## The target and its site

The target is a phasin domain-containing protein from Cyanophyceae, the cyanobacteria; phasins are best known for coating the granules in which bacteria store polyester. The sequence used may be a single domain of it. The binder is a nanobody, numbered sequentially along the chain shown. Everything said here about structure or binding was computed; none of it was measured in an experiment.

Target sequence: MEENSMPHEVAKERTQLAMEHARLAERHGMQLVERGKTLQQSASSQAAGQFIERQGELVQQHAKNAFELAKTAFESSGEAANQAYEASVEEHSKATEEYTKAIREFAELAQDHIEQSQARIKEVK

Starting nanobody: EVQLQESGGGLVQAGGSLRLSCAASGRTDGTVLMGWFRQAPGKEREFVAEIIVDFGYTYYADSVKGRFTISRDNAKNTVYLQMNSLKPEDTAVYYCAALSLGETIEYYWGQGTQVTVSS

Folding the sequences together gives this model.
């Protein structure tokens, strides 16, 4: 009996879930692009909008890459499936990193609005 | 559109622990971030911790890193703040916050829960 058992192949359920998560990430990237373009219609948020649009494009690129790699893993076997799955996880991680940067920019915009309102109240009194 | 309900505040001695909860209801499908802010008497509201809803990434103010942990129950739209090694400086009203990307980009806020850390 073979004692050097091969590492277990990544489960097809995991590769299918990775494809679904990549599609969700792509939709999030698309939403960021649309929101970034809307923000650019106002001078006060033009720079933030440009940044968010850029981050949304990066999210889409990495999400699409993650999807294709997860699909390759689903359609493959053995080491090829494992390598494609690991690459898919890495691309998904890059997508989430870029998404996170965009969400923090939205948070900064919301906080800046609160600070400006507080400054106006102090200036009146 | 989003309603937030905090719970878990109270009085605790320094070095102790508390766990805050915040349940979100209403139109939560546009919520991208949930978190906690706090306001001590005579001070401005300050950031404590946040979690990115769909990806689970967390961020902390430097003053609470290593002591506080934020987490989320995806099924129930509930976030938690586990506060360990509490200090008197942590005394504040703690507010749950949700950032929604609806018609406007604004935080929705809960009513706040008091946390008091005694010496």
């Amino acid at each position: 009996m073979e004692e050097n058992s091969m590492p277990h192949e990544v489960a097809k359920e995991r590769t299918q879930l990775a494809m679904e998560h990549a599609r969700l990430a792509e939709r999030h990237g698309m939403q960021l692009v649309e929101r970034g373009k809307t923000l650019q219609q106002s001078a006060s948020s033009q720079a933030a909008g440009q940044f968010i649009e850029r981050q949304g494009e990066l999210v889409q690129q990495h999400a699409k890459n993650a999807f294709e790699l997860a699909k390759t893993a689903f359609e493959s076997s053995g080491e090829a499936a494992n390598q494609a799955y690991e690459a898919s996880v890495e691309e998904h991680s890059k997508a989430t990193e870029e998404y996170t940067k965009a969400i923090r920019e939205f948070a900064e915009l919301a906080q800046d609005h609160i600070e400006q309102s507080q400054a106006r109240i102090k200036e009146v009194k | 559109e989003v309603q937030l309900q905090e719970s878990g505040g109270g009085l605790v001695q320094a070095g102790g622990s508390l766990r805050l909860s915040c349940a979100a209801s209403g139109r939560t499908d546009g919520t991208v971030l949930m978190g906690w802010f706090r306001q001590a008497p005579g001070k401005e509201r300050e950031f404590v911790a946040e979690i990115i809803v769909d990806f689970g990434y967390t961020y902390y103010a430097d003053s609470v890193k290593g002591r506080f942990t934020i987490s989320r129950d995806n099924a129930k739209n509930t976030v938690y703040l586990q506060m360990n090694s509490l200090k008197p400086e942590d005394t504040a009203v703690y507010y749950c916050a949700a950032l929604s990307l609806g018609e406007t980009i604004e935080y929705y806020w809960g009513q706040g829960t008091q946390v008091t850390v005694s010496s």

The modelled site lay mainly on helices. One stretch offered the target's Ala25, His28, Arg35 and Leu39; another ran from His92 through Thr96, Tyr99, Thr100, Ile103 and Arg104 to Phe106 and Ala107, with Ala110 in the loop beyond. It was a largely apolar surface with aromatic rings and scattered positive charge.

In the starting design, the binder's Val32 and Leu33 (CDR1) packed against Ile103. In CDR2, Glu50 formed a salt bridge with Arg104, Ile52 lay on Tyr99 and Ile103, Asp54 hydrogen-bonded to His28, and Phe55 sat among Ala25, His28, His92, Thr96 and Tyr99. Tyr57 touched Thr96, and Tyr59 touched Thr100 and Arg104. In CDR3, Leu99, Leu101, Ile105 and Tyr107 covered the stretch from Phe106 to Ala110, while the backbones of Leu101 and Gly102 hydrogen-bonded to Arg35. This design was the first incumbent.

## Step 1: CDR3 positions 101, 105 and 107

The edit was Leu101Glu/Ile105Tyr/Tyr107Met. It was predicted to be strongly damaging, and the incumbent stayed. Leu101 and Ile105 had both packed on the target's Phe106, Ile105 had also reached Leu39, and Tyr107 had touched Ala110. The model gave no reliable placement for the three replacements. One plausible reason is that Glu101 brought a charge to an apolar, aromatic surface, but the edits were not separated.

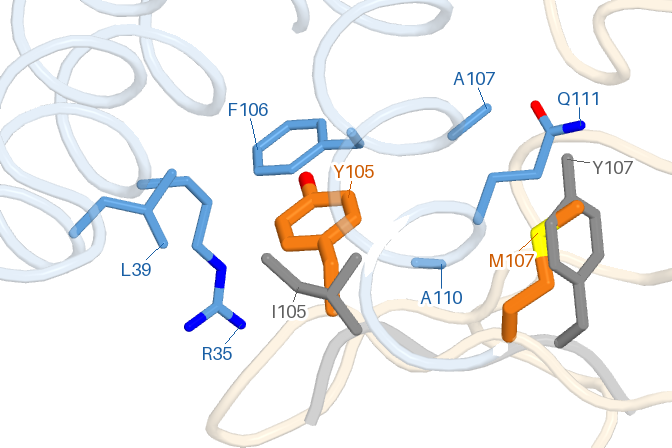
Close-up of Ile105Tyr and Tyr107Met, with the old side chains gray, the new ones orange and the target's residues, including Leu39, Phe106 and Ala110, blue. Only one of the repeated predictions is pictured each time, with dashes for its possible hydrogen bonds; the discussion ignores those that don't recur across predictions.

## Step 2: positions 33 and 102

Leu33Phe/Gly102Ala came next. The modelled interaction got much weaker, so neither edit was kept. Leu33 had packed on the target's Ile103, and the backbone of Gly102 had hydrogen-bonded to Arg35; neither contact could be placed dependably afterwards. Both new residues were larger than the old ones, so crowding is a possible cause, though the pair cannot show which edit mattered.

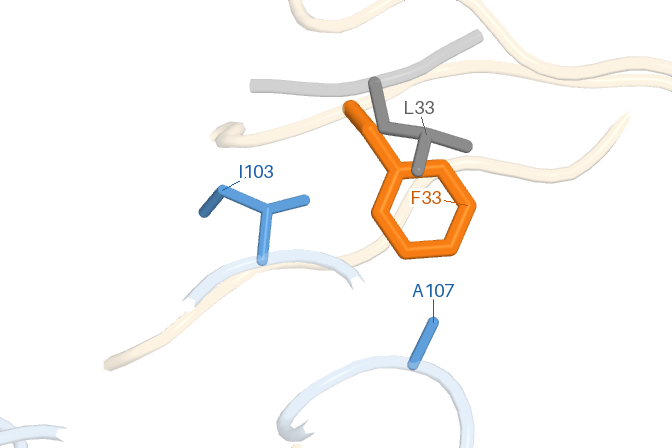
Close-up of Leu33Phe near the target's Ile103 and Ala107.

## Step 3: positions 50 and 101

This step tried Glu50Gly/Leu101Tyr. The predicted effect was negative, plainly so, and the incumbent held. Glu50 had paired its negative charge with the target's Arg104, which glycine, having no side chain, cannot do. Leu101 had packed on Phe106 and bonded through its backbone to Arg35, and the model was unsure where Tyr101 would go. Loss of the charge pair probably contributed, but Leu101Tyr may have as well.

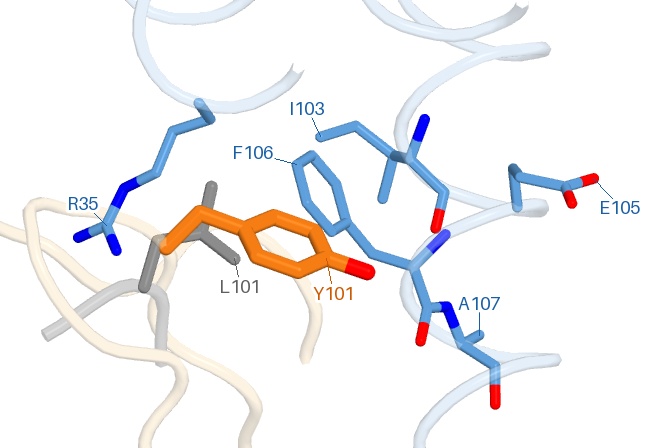
Close-up of Leu101Tyr, laid onto the earlier design's pose, with the target's Arg35, Ile103, Phe106 and Ala107.

## Step 4: position 107

Tyr107Pro was tested alone. It was predicted to be tolerated, with next to no change, and the incumbent was not replaced. Tyr107 had packed on the target's Ala110; Pro107 rested on Ile114 instead. Elsewhere, the binder's Leu99 gained Ala110, Glu44 touched Lys122 and the backbone of Arg45 bonded to Gln118, while Phe55 lost Ala25 and Ile105 lost Leu39. These gains and losses may simply have offset one another.

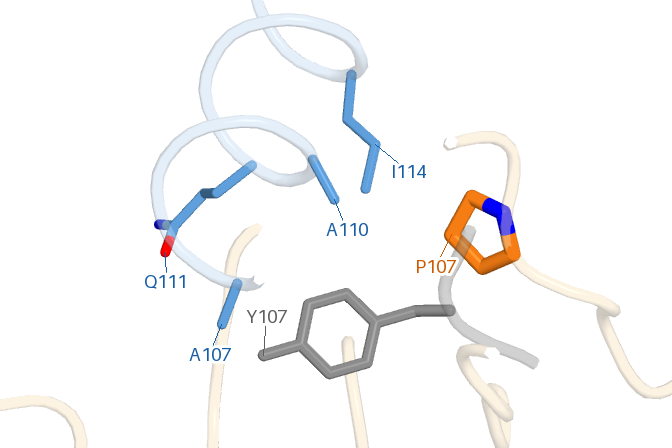
Close-up of Tyr107Pro with the target's Ala107, Ala110, Gln111 and Ile114.

## Step 5: positions 33, 55 and 102

Here the edit was Leu33Glu/Phe55His/Gly102Arg. A strongly negative effect was predicted, and all three changes were dropped. They replaced Leu33 on the target's Ile103, Phe55 in its cluster around His28 and Tyr99, and Gly102 beside Arg35. No trustworthy arrangement emerged for any of them. Two new charges and a more polar ring may have suited this mostly apolar surface poorly, though their shares in the loss are unknown.

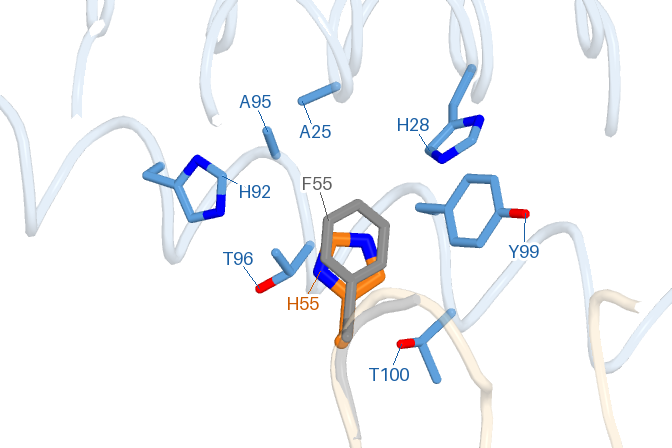
Close-up of Phe55His, laid onto the earlier design's pose, with the target's Ala25, His28, His92, Thr96 and Tyr99.

## Step 6: positions 103 and 104

Glu103Pro/Thr104Pro altered two neighbours in CDR3. The pair was predicted to be advantageous, and the design carrying both prolines became the incumbent. Neither position had a steady contact with the target before or after. Nearby, Tyr107 gained packing on the target's Ala107, while Gly102 lost its backbone bond to Arg35 and Ile105 lost Leu39. The contacts do not explain the gain, and the two prolines were not tested separately.

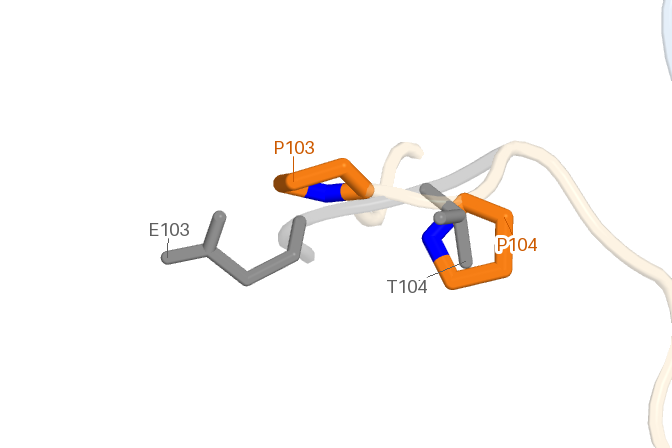
Close-up of Glu103Pro and Thr104Pro, where no target residue is close enough to be drawn.

## Step 7: positions 99 and 105

Leu99Pro/Ile105Val was applied to the double-proline design. The modelled interaction became far weaker, and the incumbent was retained. Leu99 had packed on the target's Phe106 and Ala107, and Ile105 on Phe106, Leu109 and Ala110. After the edit neither position had a dependable pose. Both replacements were apolar but smaller, so lost packing is a reasonable guess; the result does not say at which position.

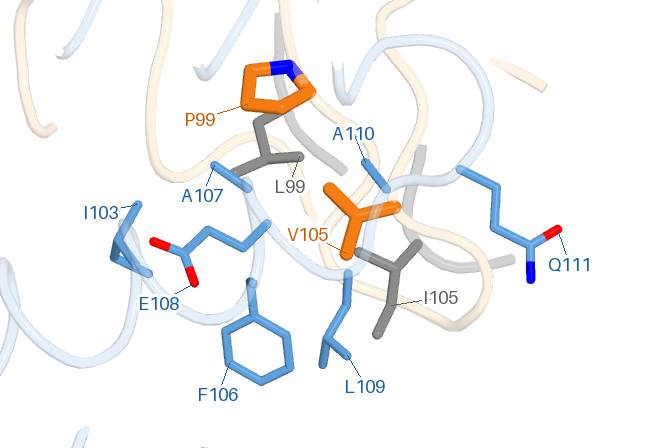
Close-up of Leu99Pro and Ile105Val, laid onto the earlier design's pose, with the target's Phe106, Ala107, Leu109 and Ala110.

## Step 8: positions 57, 59 and 99

Tyr57Lys/Tyr59Leu/Leu99Ile followed. This combination was predicted to be highly damaging and was not carried forward. In the incumbent, Tyr57 lay on the target's Thr96, Leu99 lay on Phe106 and Ala107, and Tyr59 had no steady partner. The new side chains could not be positioned with confidence. Two aromatic rings had been removed from CDR2, which may have mattered, but Leu99Ile changed the core of the contact at the same time.

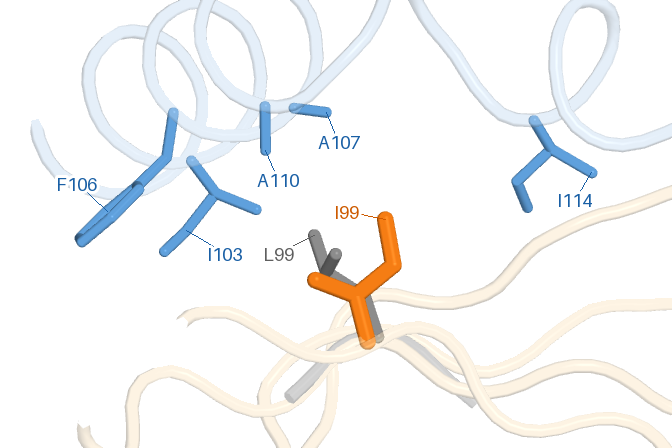
Close-up of Leu99Ile with the target's Ile103, Phe106, Ala107 and Ala110.

## Step 9: positions 59 and 108

The edit Tyr59Phe/Tyr108Ala was made next. It was predicted to weaken the interaction, clearly but not drastically, and the incumbent remained. Phe59 actually gained packing on the target's Thr100 and Arg104, and position 108 had no steady contact in either version. Glu44 formed a salt bridge with Lys122, Ile52 reached Thr100 and Ile105 reached Leu39, whereas Tyr107 lost Ala107. More contacts were gained than lost, so they do not account for the result.

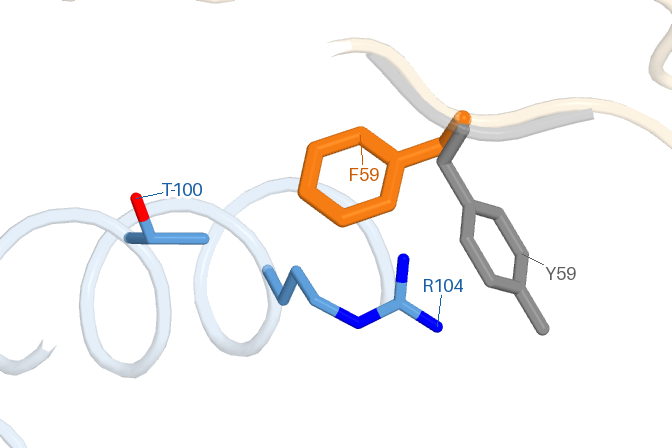
Close-up of Tyr59Phe, with the old binder laid onto the new pose, beside the target's Thr100 and Arg104.

## Step 10: positions 55, 99 and 105

Phe55Ser/Leu99Val/Ile105Ser struck three contact positions together. The predicted effect was severely negative, and the incumbent was left as it was. Phe55 had packed on the target's Ala25, His28, Thr96 and Tyr99, while Leu99 and Ile105 had shared Phe106. The model found no convincing placement for the replacements. All three were smaller and two were polar, so the apolar contact area probably shrank, but the edits cannot be ranked.

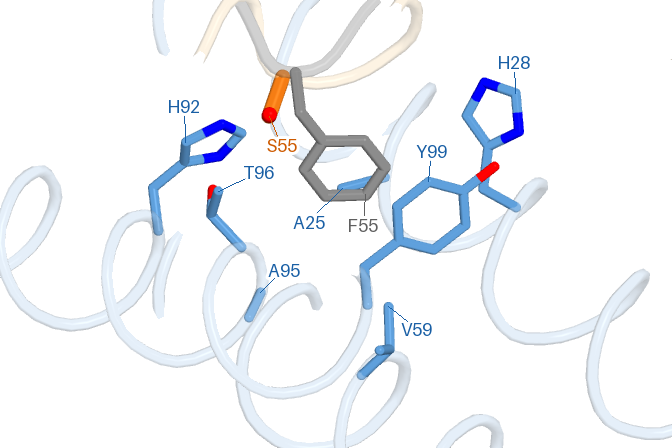
Close-up of Phe55Ser, laid onto the earlier design's pose, with the target's Ala25, His28, Thr96 and Tyr99.

## Step 11: positions 33, 99 and 107

The next set was Leu33Gly/Leu99Phe/Tyr107Lys. Binding was predicted to suffer heavily, and none of the set was adopted. Leu33 had packed on the target's Ile103, Leu99 on Phe106 and Ala107, and Tyr107 on Ala107 and Ala110; no replacement had a reliable pose. Glycine's lack of a side chain against Ile103 is one possible weakness, but this test leaves the roles of Phe99 and Lys107 open.

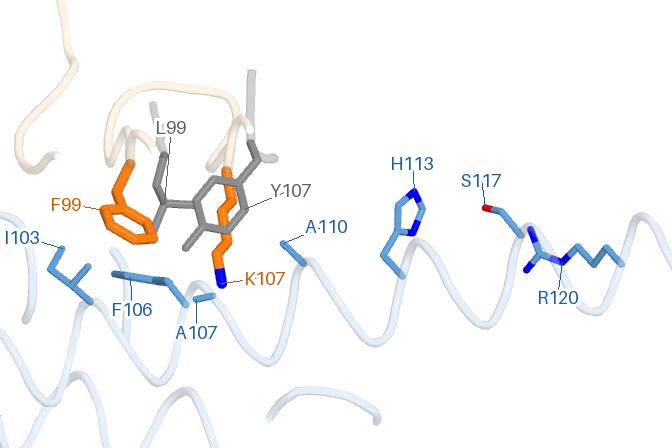
Close-up of Leu99Phe and Tyr107Lys with the target's Phe106, Ala107, Ala110 and His113.

## Step 12: position 55

Phe55Ser was now tested by itself. On its own it was predicted to be strongly damaging, and Phe55 stayed in the incumbent. The phenylalanine had packed on the target's Ala25, His28, Thr96 and Tyr99; Ser55 made only slight contact with Thr96 and Thr100. The binder's pose shifted, with Ile52 gaining Thr100 and Ile103 and Tyr107 losing Ala107. The likely reason is that a small, polar side chain could not replace the aromatic ring's broad contact.

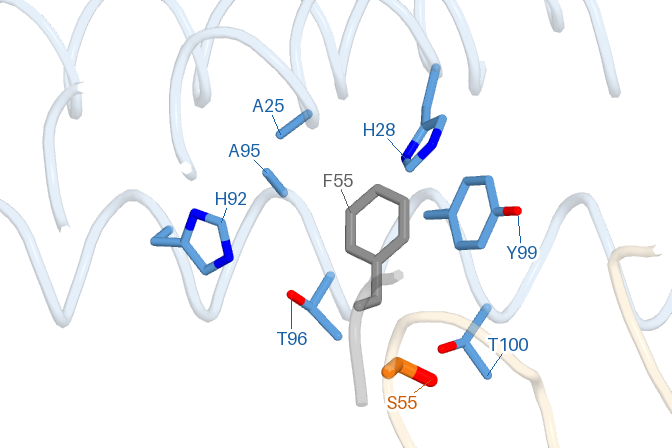
Close-up of Phe55Ser with the target's Ala25, His28, Thr96, Tyr99 and Thr100.

## Step 13: positions 31, 57 and 107

Thr31Val/Tyr57Pro/Tyr107Lys was then tried. The modelled interaction got stronger, and all three edits entered the incumbent. Position 31 touched nothing steadily in either version, and Pro57 kept the packing on the target's Thr96. Lys107 kept Ala110, lost Ala107, and gained hydrogen bonds between its backbone and the backbones of Gln111 and His113. Tyr108 also packed on His113, and Trp109 hydrogen-bonded to Asp112. These new polar contacts may underlie the gain, but the three edits were not separated.

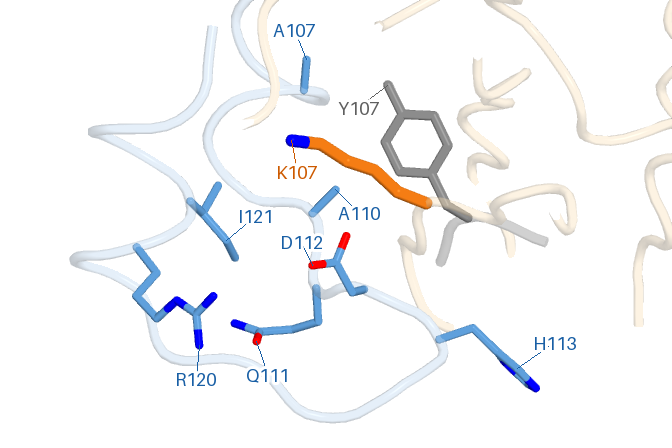
Close-up of Tyr107Lys with the target's Ala110, Gln111, Asp112 and His113.

## Step 14: position 52

Ile52Thr was a single edit. It was predicted to be very damaging, and Ile52 was kept. The isoleucine had packed on the target's Tyr99 and Thr100, whereas Thr52 made only faint contact with Tyr99. The pose moved as well: Lys107 left Ala110 for Ile114 and lost its backbone bonds to Gln111 and His113. Threonine is more polar than isoleucine, which probably made it a poorer partner for the tyrosine ring.

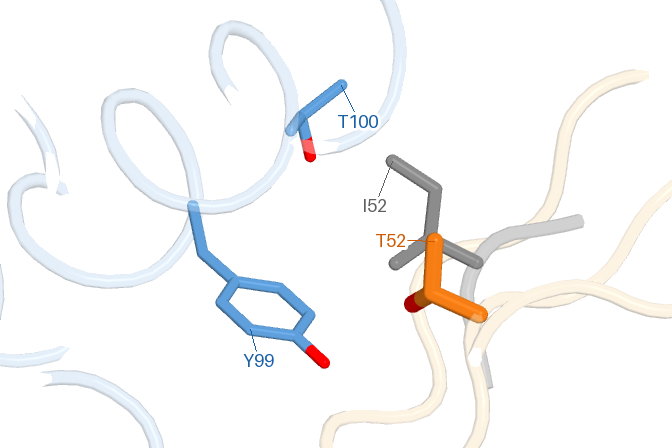
Close-up of Ile52Thr with the target's Tyr99 and Thr100.

## Step 15: position 32

Val32Ala was also tested alone. It was predicted to be advantageous, and Ala32 was carried forward in a new incumbent. Val32 had packed on the target's Ile103; Ala32 made only light contact with Ile103 and Tyr99. In the same model, Leu101 gained Ile103 and Ile105 gained Leu109. The smaller alanine may have left room for this rearrangement, though the contacts offer only a partial explanation.

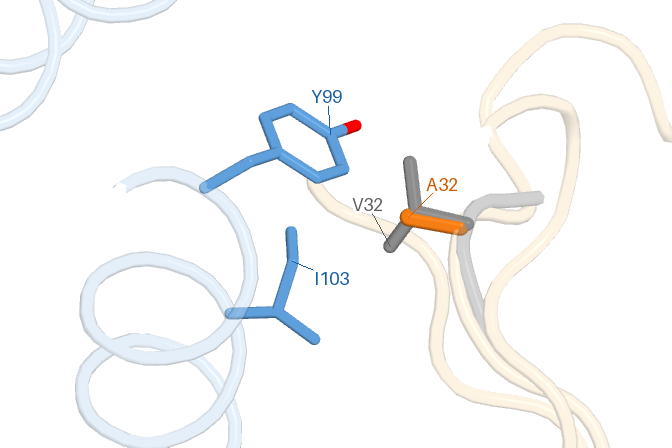
Close-up of Val32Ala with the target's Tyr99 and Ile103.

## Step 16: positions 55 and 59

The edit here was Phe55Lys/Tyr59Gly. A large loss of binding was predicted, and the incumbent stood. Phe55 had packed on the target's Ala25, His28, Thr96 and Tyr99, and Tyr59 on Thr100. Neither new residue settled into a credible position. A charged lysine was probably a poor substitute for the aromatic ring, while the part played by Tyr59Gly remains unknown.

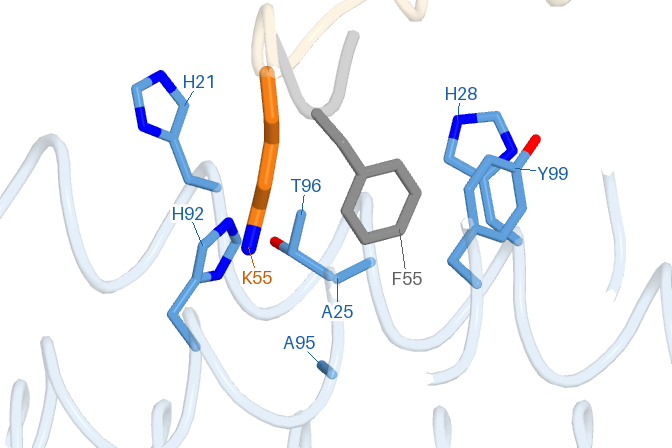
Close-up of Phe55Lys, laid onto the earlier design's pose, with the target's Ala25, His28, Thr96 and Tyr99.

## Step 17: position 99

Leu99Trp was made alone. The prediction was strongly negative, and Leu99 was retained. Leucine had packed on both Phe106 and Ala107 of the target; Trp99 kept Ala107 but lost Phe106. The much bulkier side chain probably fitted this spot badly.

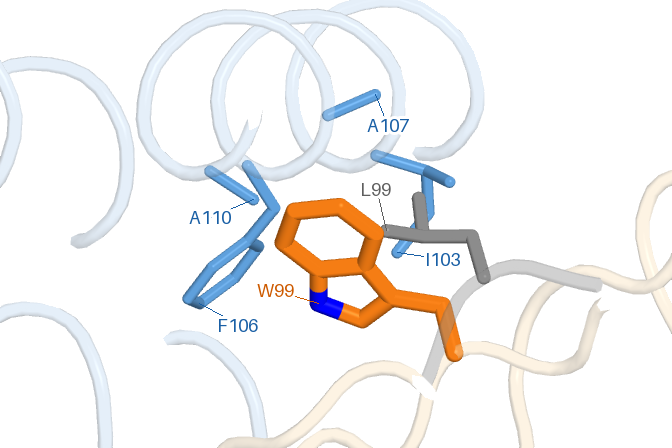
Close-up of Leu99Trp with the target's Ile103, Phe106, Ala107 and Ala110.

## The final design

The best design was the one from step 15, carrying Thr31Val, Val32Ala, Tyr57Pro, Glu103Pro, Thr104Pro and Tyr107Lys. Its predicted improvement over the start was large, and its interface was modelled with confidence.

Final nanobody: EVQLQESGGGLVQAGGSLRLSCAASGRTDGVALMGWFRQAPGKEREFVAEIIVDFGPTYYADSVKGRFTISRDNAKNTVYLQMNSLKPEDTAVYYCAALSLGPPIEKYWGQGTQVTVSS

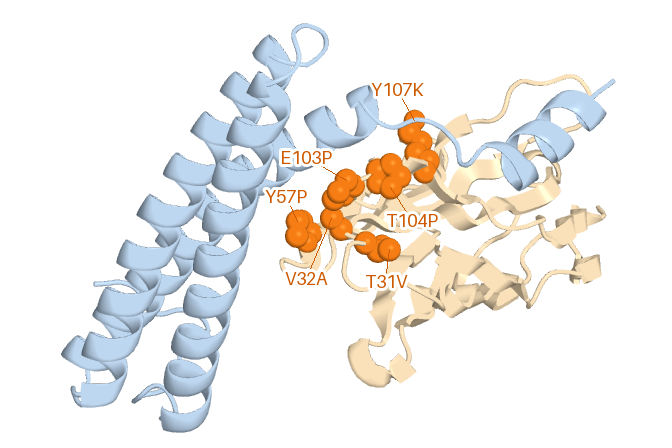
The whole final complex, with the target pale blue, the binder pale orange and the side chains that differ from the start shown as orange spheres.

## What this target wants from a binder

The predictions favor an apolar core set against the target's helices. The clearest evidence concerns three binder positions, each tested alone. Position 55 wants an aromatic phenylalanine among Ala25, His28, Thr96 and Tyr99; serine failed there by itself, and histidine and lysine failed in combinations. Position 52 wants isoleucine against Tyr99, not the more polar threonine. Position 99 wants leucine on Phe106 and Ala107: tryptophan failed alone, and no set containing proline, isoleucine, valine or phenylalanine succeeded.

Leu33, Leu101 and Ile105 also appear worth keeping for their apolar packing, and Glu50 for its charge pairing with Arg104. Their replacements were only ever tested in groups, so this advice is less certain. Asp54, which hydrogen-bonds to His28, was never varied.

Other positions have more freedom. At position 32, small alanine was favored over valine. Position 107 tolerated proline, and lysine there appeared in both a failed set and a successful one, so its surroundings seem to matter. In the successful set, its backbone bonded to the loop at Gln111 and His113. Prolines at 103 and 104 were favored as a pair, without a contact to explain why.

What to avoid, on these predictions, is trading the apolar or aromatic side chains at 52 and 55 for small polar ones, or overfilling position 99. Contact counting alone is also a weak guide: step 9 gained contacts yet was predicted to be worse, while step 15 thinned one and was predicted to be better.